A leucine on an exposed helix, with alanines to one side and a pair of arginines to the other, marked the binding site on the target, a NUDIX domain-containing protein from Rhodospirillales. Variants of a 67-residue minibinder were compared at this site, each built on the best design so far, called the template. All structures and binding effects were computed, and would need experiments to confirm them.

Target sequence: MSLLRHIEAVNRWRPERFRPLLLAGRRVGRVRDDFAPVLAAFPAVFRVDGDAVRLTPDAVDTDTLTAAVALVGRRLVADGLIPGWRGEWFDVMAEDGDRPLLRIDRGALPRFGVRAAGVHLNGFVRRADGLHLWIARRAPDKKIDPDKLDNMVAGGVGAGYGPWATLVKEAGEEASLPPEAMRGAHAAGIVTYVMEREDGLREDLLYVYDLEMPEGLEPRPNDGEIVDFALMPAADVLALVRDTDQVKFNVNVTLIDFFVRHGILRPEDPDYLAICRGLRR

Starting binder sequence: MKLIPLNGELTDPLFAVGETENGKSFAVLIEKEGDKWKVTGAALISEDDDVDLDEILDQEVDEDDLV

Backbone model:
């Protein structure tokens, strides 16, 4: 029954069990020690030692490197060593840069511990009794956190897209919001975390947005990803996050960020300092 | 078909780049099965390429074509 538990949960991992994945000396991911020997079977693409996993191709444009890693990745899917191929490319950047160096399929991201970007939108309404949040309910056939509650709009930033273009696309697809309605949305910072999974490491960068909903506009399900939307007092959403596991694991964190920024969570509340530090890394 | 190994050495498996008569590029994963080399994976290098990957899969490759 604490908000802080969600921040701790998304940052639980064993750093000593991982080594960097390097491209030309720059870290582009992290590989768990039990998976590194698997990559050693492909010396044309990976050089593996106790310090690192290194992408080895000598002269590599983005497309050639992507193809090499994809051939290994698809072989490992066939061998049951990567859970599955999703058919969705993500751009891979170095930890110290924002230029794409290759692409990796979404299904392989945890095995390579590649940073993945997402967008999250808090849609809200101001009322006399305080802020109200539009909350989505995820479809029962979702692969991650089916039936759980979500931000009004959320989605992964695929290869070749920026955060804003992704947000506008997802808002239309998930919530039936026209691009014009999105003009009032404001970038509200980021949430970052590093979370160990069964198949490796989830390193997420979430671009957070706030939108005060235009008068009379309501989100509506469109593409089957979302079952319905509910407009809820922010205090009731806070209680759901604090007291239940009904909210998608990382949406708990984006909602806590919203509560801090809008003064719904106050300095006098339990764990406030630890929460703020965990959100603002 | 001419295949250029990425790192210049013949490892098992190896990654190589090929080019069609039309100049379209593709990537292959090649594995040694007994005394023969065989293409066990294939992928387009560019999304604009129009290469029939099914015709490339399972082909036997002579070592002379790898250098």
């Amino acid at each position: 029954m604490s908000l802080l538990r969600h921040i701790e949960a998304v940052n639980r991992w064993r750093p000593e069990r991982f080594r960097p994945l390097l491209l030309a000396g720059r870290r582009v991911g992290r590989v768990r020690d039990d998976f590194a020997p698997v990559l050693a079977a492909f010396p044309a693409v990976f050089r593996v030692d106790g310090d690192a996993v290194r992408l080895t191709p000598d002269a590599v444009d983005t497309d050639t490197l992507t193809a090499a890693v994809a051939l290994v990745g698809r072989r490992l899917v066939a061998d049951g060593l990567i859970p599955g191929w999703r058919g969705e490319w993500f751009d891979v950047m170095a930890e110290d840069g924002d230029r794409p160096l290759l692409r990796i399929d979404r299904g392989a991201l945890p095995r390579f511990g590649v940073r993945a970007a997402g967008v999250h939108l808090n849609g809200f309404v101001r009322r006399a009794d305080g802020l109200h949040l539009w909350i989505a309910r995820r479809a029962p056939d979702k692969k991650i956190d089916p039936d759980k509650l979500d931000n009004m709009v959320a989605g992964g930033v695929g290869a070749g897209y920026g955060p804003w273009a992704t947000l506008v696309k997802e808002a239309g697809e998930e919530a039936s919001l026209p691009p014009e309605a999105m003009r009032g949305a404001h970038a509200a910072g980021i949430v970052t975390y590093v979370m160990e999974r069964e198949d490796g490491l989830r390193e997420d960068l979430l671009y957070v947005y706030d939108l005060e909903m235009p008068e009379g506009l309501e989100p509506r399900p469109n593409d089957g990803e979302i079952v319905d939307f509910a407009l809820m007092p922010a205090a009731d959403v806070l209680a759901l996050v604090r007291d239940t596991d009904q909210v998608k694991f990382n949406v708990n964190v984006t909602l806590i960020d919203f509560f801090v920024r809008h003064g719904i969570l106050r300095p006098e509340d339990p764990d406030y300092l630890a929460i703020c530090r965990g959100l603002r890394r | 078909m001419k295949l250029i190994p990425l790192n210049g050495e013949l490892t098992d498996p190896l990654f190589a780049v090929g080019e069609t008569e039309n100049g379209k590029s593709f990537a292959v994963l090649i594995e040694k099965e007994g005394d023969k080399w065989k293409v066990t994976g294939a992928a387009l290098i560019s999304e604009d390429d129009d290469v029939d990957l099914d015709e490339i899969l399972d082909q036997e490759v002579d070592e002379d074509d790898l250098v």

Step 1 was N7D+V28A. The binder's loop residue Asn7 lay against target Ala44 and hydrogen-bonded to its backbone, while Val28, on the second strand, grazed target Leu71. When the pair was modeled, the complex was destabilized, and the template was retained. No reliable pose emerged, so neither replacement could be singled out.

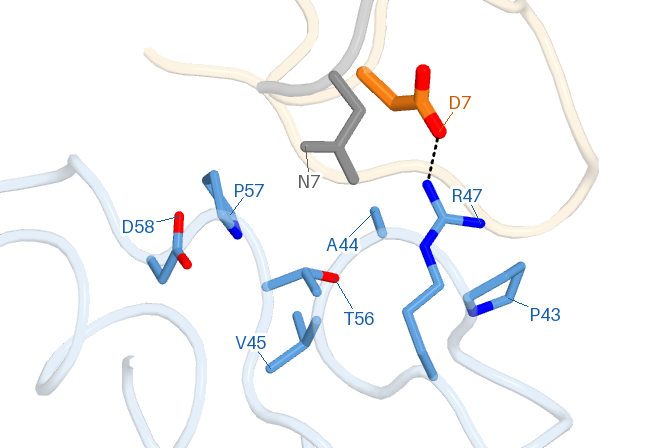
N7D is shown near target Ala44, Thr56 and Pro57, with the old side chain in gray, the new one in orange and target residues in blue. Here and below, any dashes link polar atoms that lie close in one sampled model; some don't hold up in repeat predictions, and the text doesn't count them.

Step 2 combined two strand replacements, I30L+L44V. Binder Ile30 had no consistent target contact, and Leu44 only brushed target Ala67. After these changes, the binder was predicted to bind more tightly, and it became the template. Leu30 and Val44 were as peripheral as their predecessors, leaving the gain unexplained by contacts.

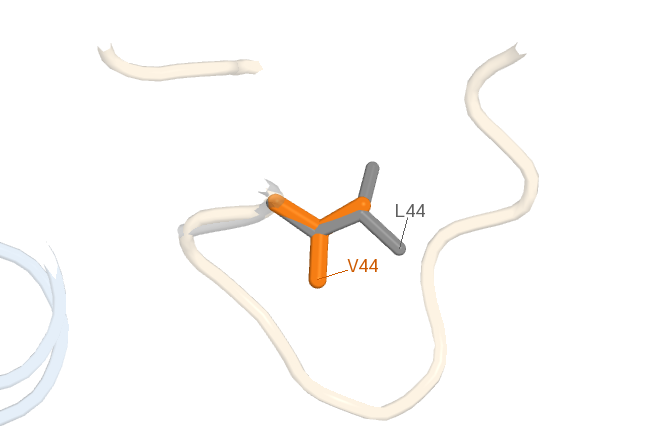
L44V is shown with no target residue close enough to be drawn.

Step 3, G41Q, added a side chain to the third strand, where glycine had made marginal contact with target Leu71. With G41Q, the binder was expected to bind less tightly. Gln41 rested against target Arg74, but this contact may not have repaid the cost of confining a long, neutral polar side chain.

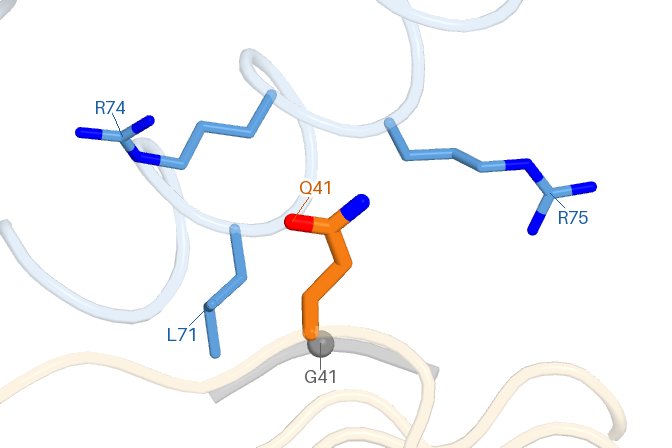
G41Q is shown beside target Leu71, Arg74 and Arg75.

Step 4, N7D+S25T, altered the asparagine bonded to the backbone of target Ala44 and a second-strand serine with no lasting target contact. In the model, the variant looked like a far worse binder than the template and could not be placed with confidence. Aspartate lacks the hydrogen-bond donor of asparagine, which may have mattered in this background, although Thr25 could also have contributed.

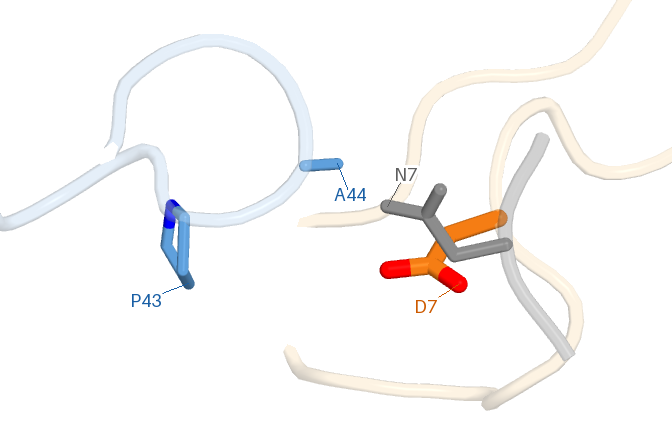
N7D is shown beside target Pro43 and Ala44.

Step 5, G41D, returned to the glycine at the edge of target Leu71. The replacement left predicted binding neither tighter nor looser, and it was not kept. Asp41 lay against target Leu71 and formed a salt bridge with Arg74. The backbone of binder Ala42 also hydrogen-bonded to that arginine, and Asn7 settled against target Ala44. The cost of stripping water from the carboxylate may have offset these additions.

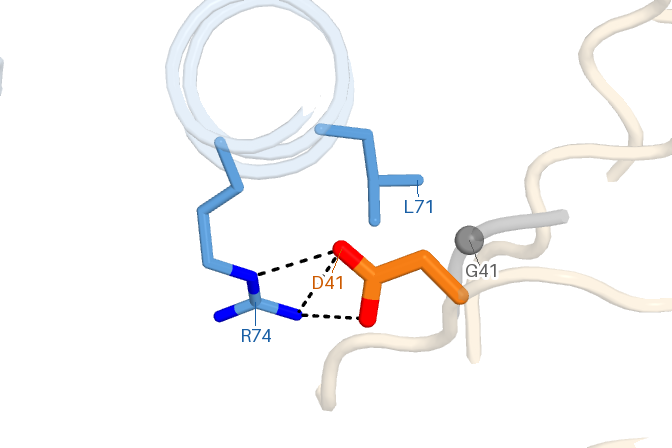
G41D is shown with target Leu71 and Arg74.

Step 6, I45L, changed a loop isoleucine that leaned on target Asp63. When it was modeled, the stability of the complex was essentially unaffected, and Ile45 stayed. Leu45 only skimmed target Asp63, Thr64 and Ala67, and a hydrogen bond from binder Glu47 to target Trp89 disappeared. Similar hydrophobic bulk apparently served about as well.

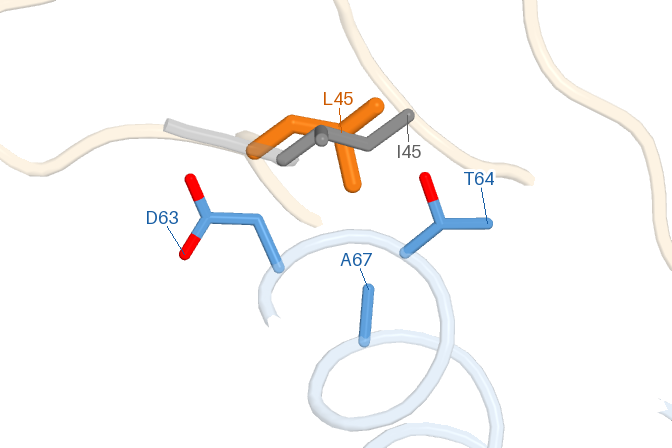
I45L is shown with target Asp63, Thr64 and Ala67.

Step 7 was F15Y+I45Y. Phe15, on the binder's first strand, sat against target Ala44, Ala68 and Leu71, while Ile45 met target Asp63. After the two replacements, the binder was predicted to bind much more loosely, with no dependable pose. An added hydroxyl may have suited the nonpolar patch facing position 15 poorly, but the effects of the two tyrosines could not be separated.

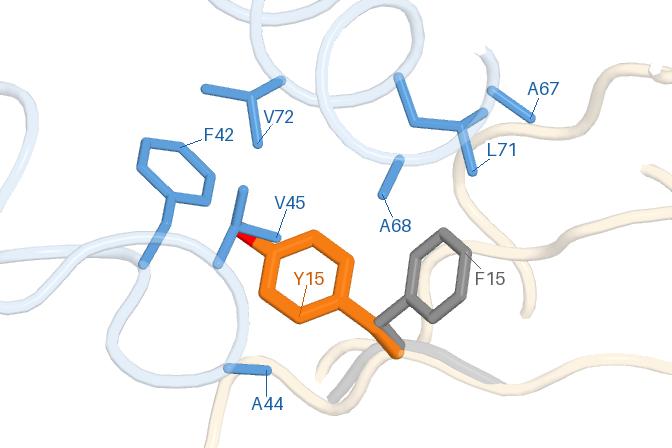
F15Y is overlaid on the earlier design's pose, near target Ala44, Ala68 and Leu71.

Step 8, T11Y+F15W, changed the same phenylalanine along with a loop threonine that contacted target Pro43. With this pair, the binder was expected to bind far less tightly. Its position on the target was uncertain. Both side chains had grown, so crowding at either site was a plausible cause.

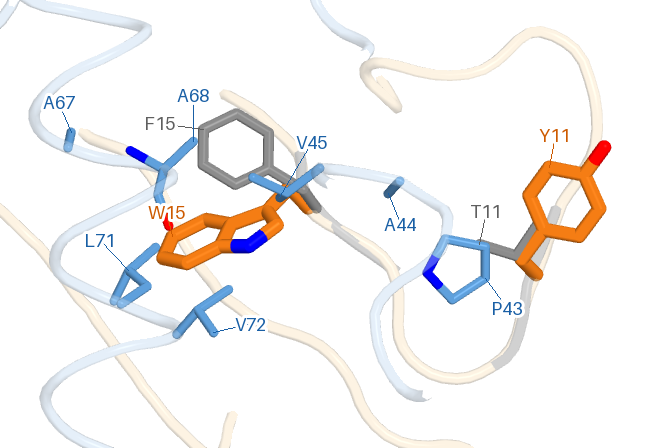
T11Y+F15W is overlaid on the earlier design's pose, near target Pro43, Ala44, Ala68 and Leu71.

Step 9, L6W, replaced a loop leucine lying against target Pro57 and Val60. The modeled variant looked like neither a better nor a worse binder, and the template stood. Trp6 kept both contacts, reached target Thr64 and hydrogen-bonded to the backbone of target Thr56. This loop seemed to have room for a large ring without profiting from it.

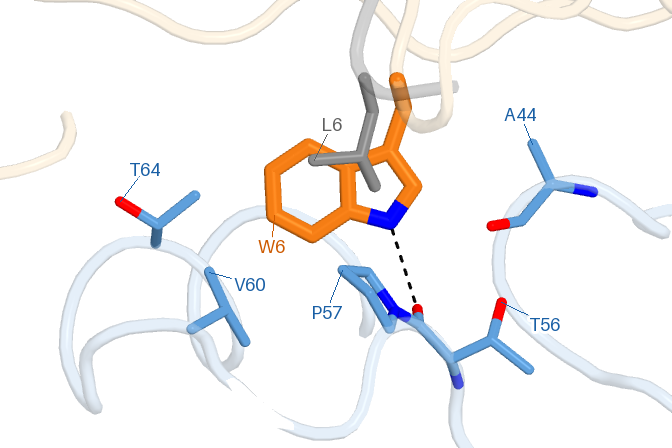
L6W is shown with target Thr56, Pro57, Val60 and Thr64.

Step 10 was T11S+L14F. Binder Thr11 touched target Pro43, whereas Leu14, on the first strand, had no regular partner on the target. The pair made the design a much looser binder by prediction, and no trustworthy pose was obtained. Losing the threonine methyl group could have weakened the loop contact, or Phe14 could have disturbed the binder's own fold.

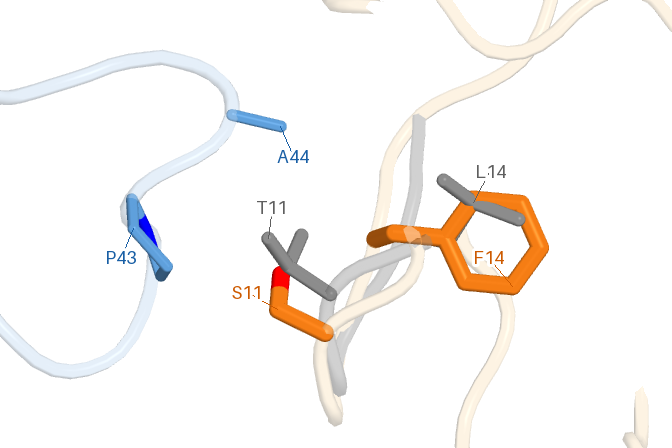
T11S+L14F is shown with target Pro43 and Ala44.

Step 11, F15E, exchanged the ring facing target Ala44, Ala68 and Leu71 for an acidic side chain. When it was modeled, the complex was strongly destabilized and lacked a well-defined arrangement. The likely reason was that a carboxylate would face nonpolar residues with no countercharge to satisfy it.

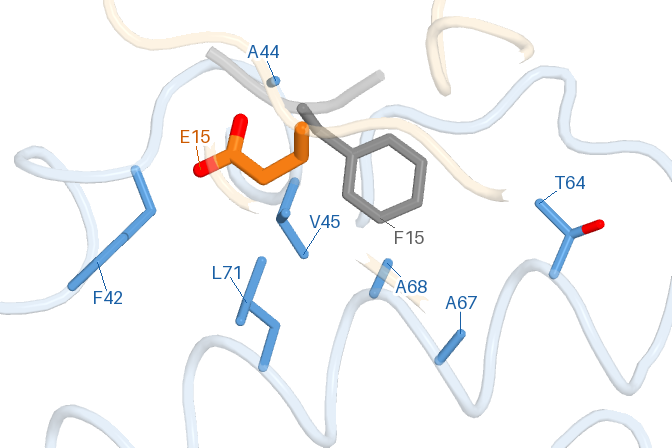
F15E is shown among target Phe42, Ala44, Val45, Ala68 and Leu71.

Step 12, G41D+A43E, placed two acids on the third strand, where Ala43 rested on target Leu71 and Gly41 scarcely reached it. After these replacements, the binder was predicted to bind more tightly, and it became the template. Both acids contacted target Leu71 and formed salt bridges with Arg74, and Glu43 also lay against target Ala67. The Ala42 backbone bond and Asn7 contact of step 5 returned, and binder Ile45 reached target Thr64. Binder Thr11 and Phe15 lost contact with target Pro43 and Ala68, respectively. Because G41D alone had been neutral, the gain probably depended on Glu43, whose methylene groups could cover the helix while its charge engaged the arginine.

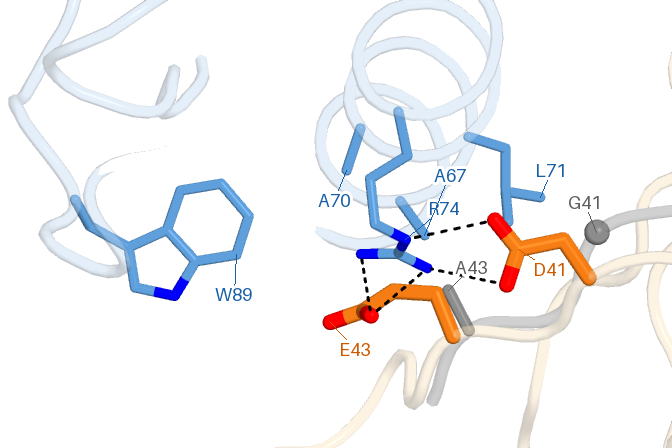
G41D+A43E is shown with target Ala67, Ala70, Leu71 and Arg74.

Step 13, I45A, shortened the loop residue that now touched target Asp63 and Thr64. With I45A, the binder was expected to bind far less tightly. Ala45 retained only the Asp63 contact, and binder Pro13 parted from target Phe42. Given that leucine had been tolerated, hydrophobic bulk here probably helped to seat the binder.

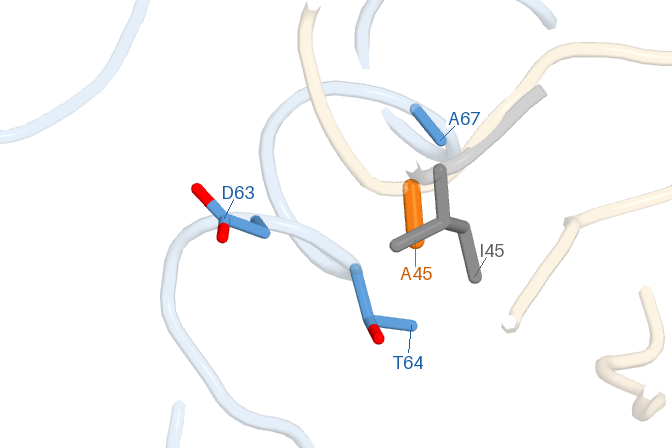
I45A is shown with target Asp63, Thr64 and Ala67.

Step 14, F15V, replaced a ring that in this template contacted target Phe42, Val45, Leu71 and Val72. The modeled variant looked like a far better binder and became the template. Val15 nestled against target Ala44, Val45 and Ala68. Elsewhere in the binder, Asn7 gained a hydrogen bond to target Thr56, Thr11 regained target Pro43 and Leu29 met target Arg75, although Glu47 lost a salt bridge to target Arg103. A compact nonpolar side chain may have allowed the surrounding surfaces to fit together more closely.

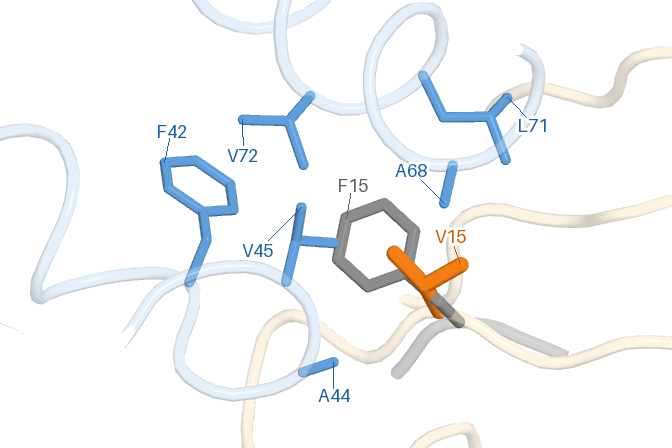
F15V is shown among target Phe42, Ala44, Val45, Ala68 and Leu71.

Step 15 was N7D+D41G. Binder Asn7 hydrogen-bonded to target Ala44 and Thr56, while Asp41 touched target Leu71 and paired with Arg74. The replacements left predicted binding neither tighter nor looser, and the template was retained. Asp7 only brushed target Pro43 and Ala44, and Gly41 grazed target Leu71. Binder Ala42 lost its bond to target Arg74, and Ile45 its contact with Thr64. New contacts may have compensated, from Val15 to target Leu71 and from Glu43 to target Ala70 and Arg74. Unlike in steps 1 and 4, Asp7 was tolerated, suggesting that any cost depended on the rest of the binder.

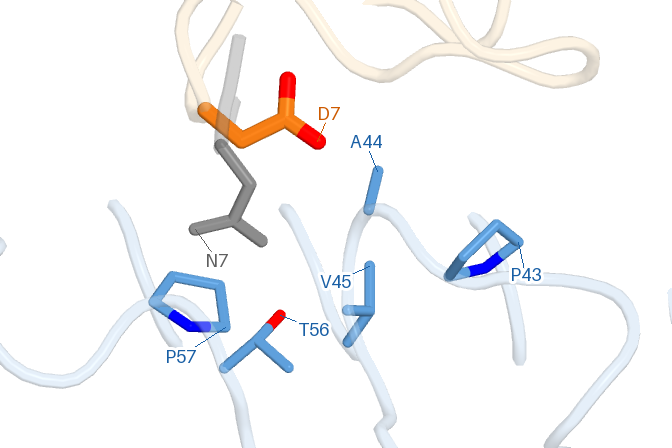
N7D is shown near target Pro43, Ala44 and Thr56.

The best design overall came from step 14 and carried F15V+I30L+G41D+A43E+L44V. It was predicted to bind far better than the starting binder, with a confidently modeled interface.

Final binder sequence: MKLIPLNGELTDPLVAVGETENGKSFAVLLEKEGDKWKVTDAEVISEDDDVDLDEILDQEVDEDDLV

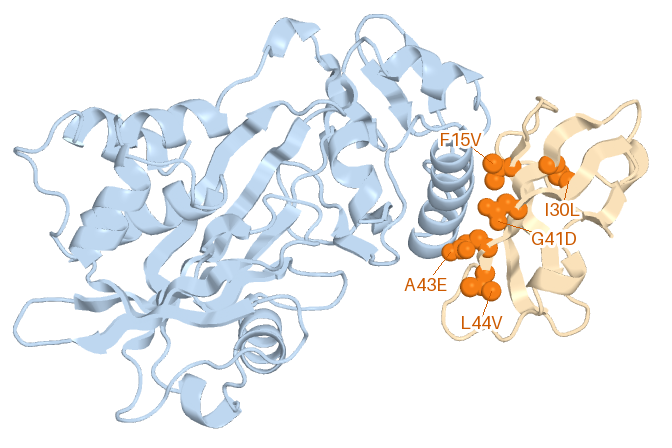
The final complex is shown with the target in pale blue, the binder in pale orange and side chains that differ from the start as orange spheres.

Taken together, the predictions favored a small hydrophobic side chain at binder position 15, facing target Ala44, Val45 and Ala68, and a larger aliphatic one, isoleucine or leucine, at position 45 beside target Asp63 and Thr64. They also favored glutamate at position 43, lying across target Ala67 and Leu71 to reach Arg74. Binder Asp41 shared that arginine but gave no gain alone. The interface was completed by binder Leu29 and Glu31 at target Arg75, and by loop residues Leu6, Asn7, Thr11 and Pro13 at target Pro57, Ala44, Pro43 and Phe42, respectively. Binder Leu30 and Val44 were favored as a pair despite having little contact with the target.

The predictions disfavored glutamate at position 15, alanine at 45 and glutamine at 41. Larger rings at 15, replacements of Thr11 and, in two of three backgrounds, aspartate at 7 also accompanied weaker predicted binding, although each was tested only alongside another change.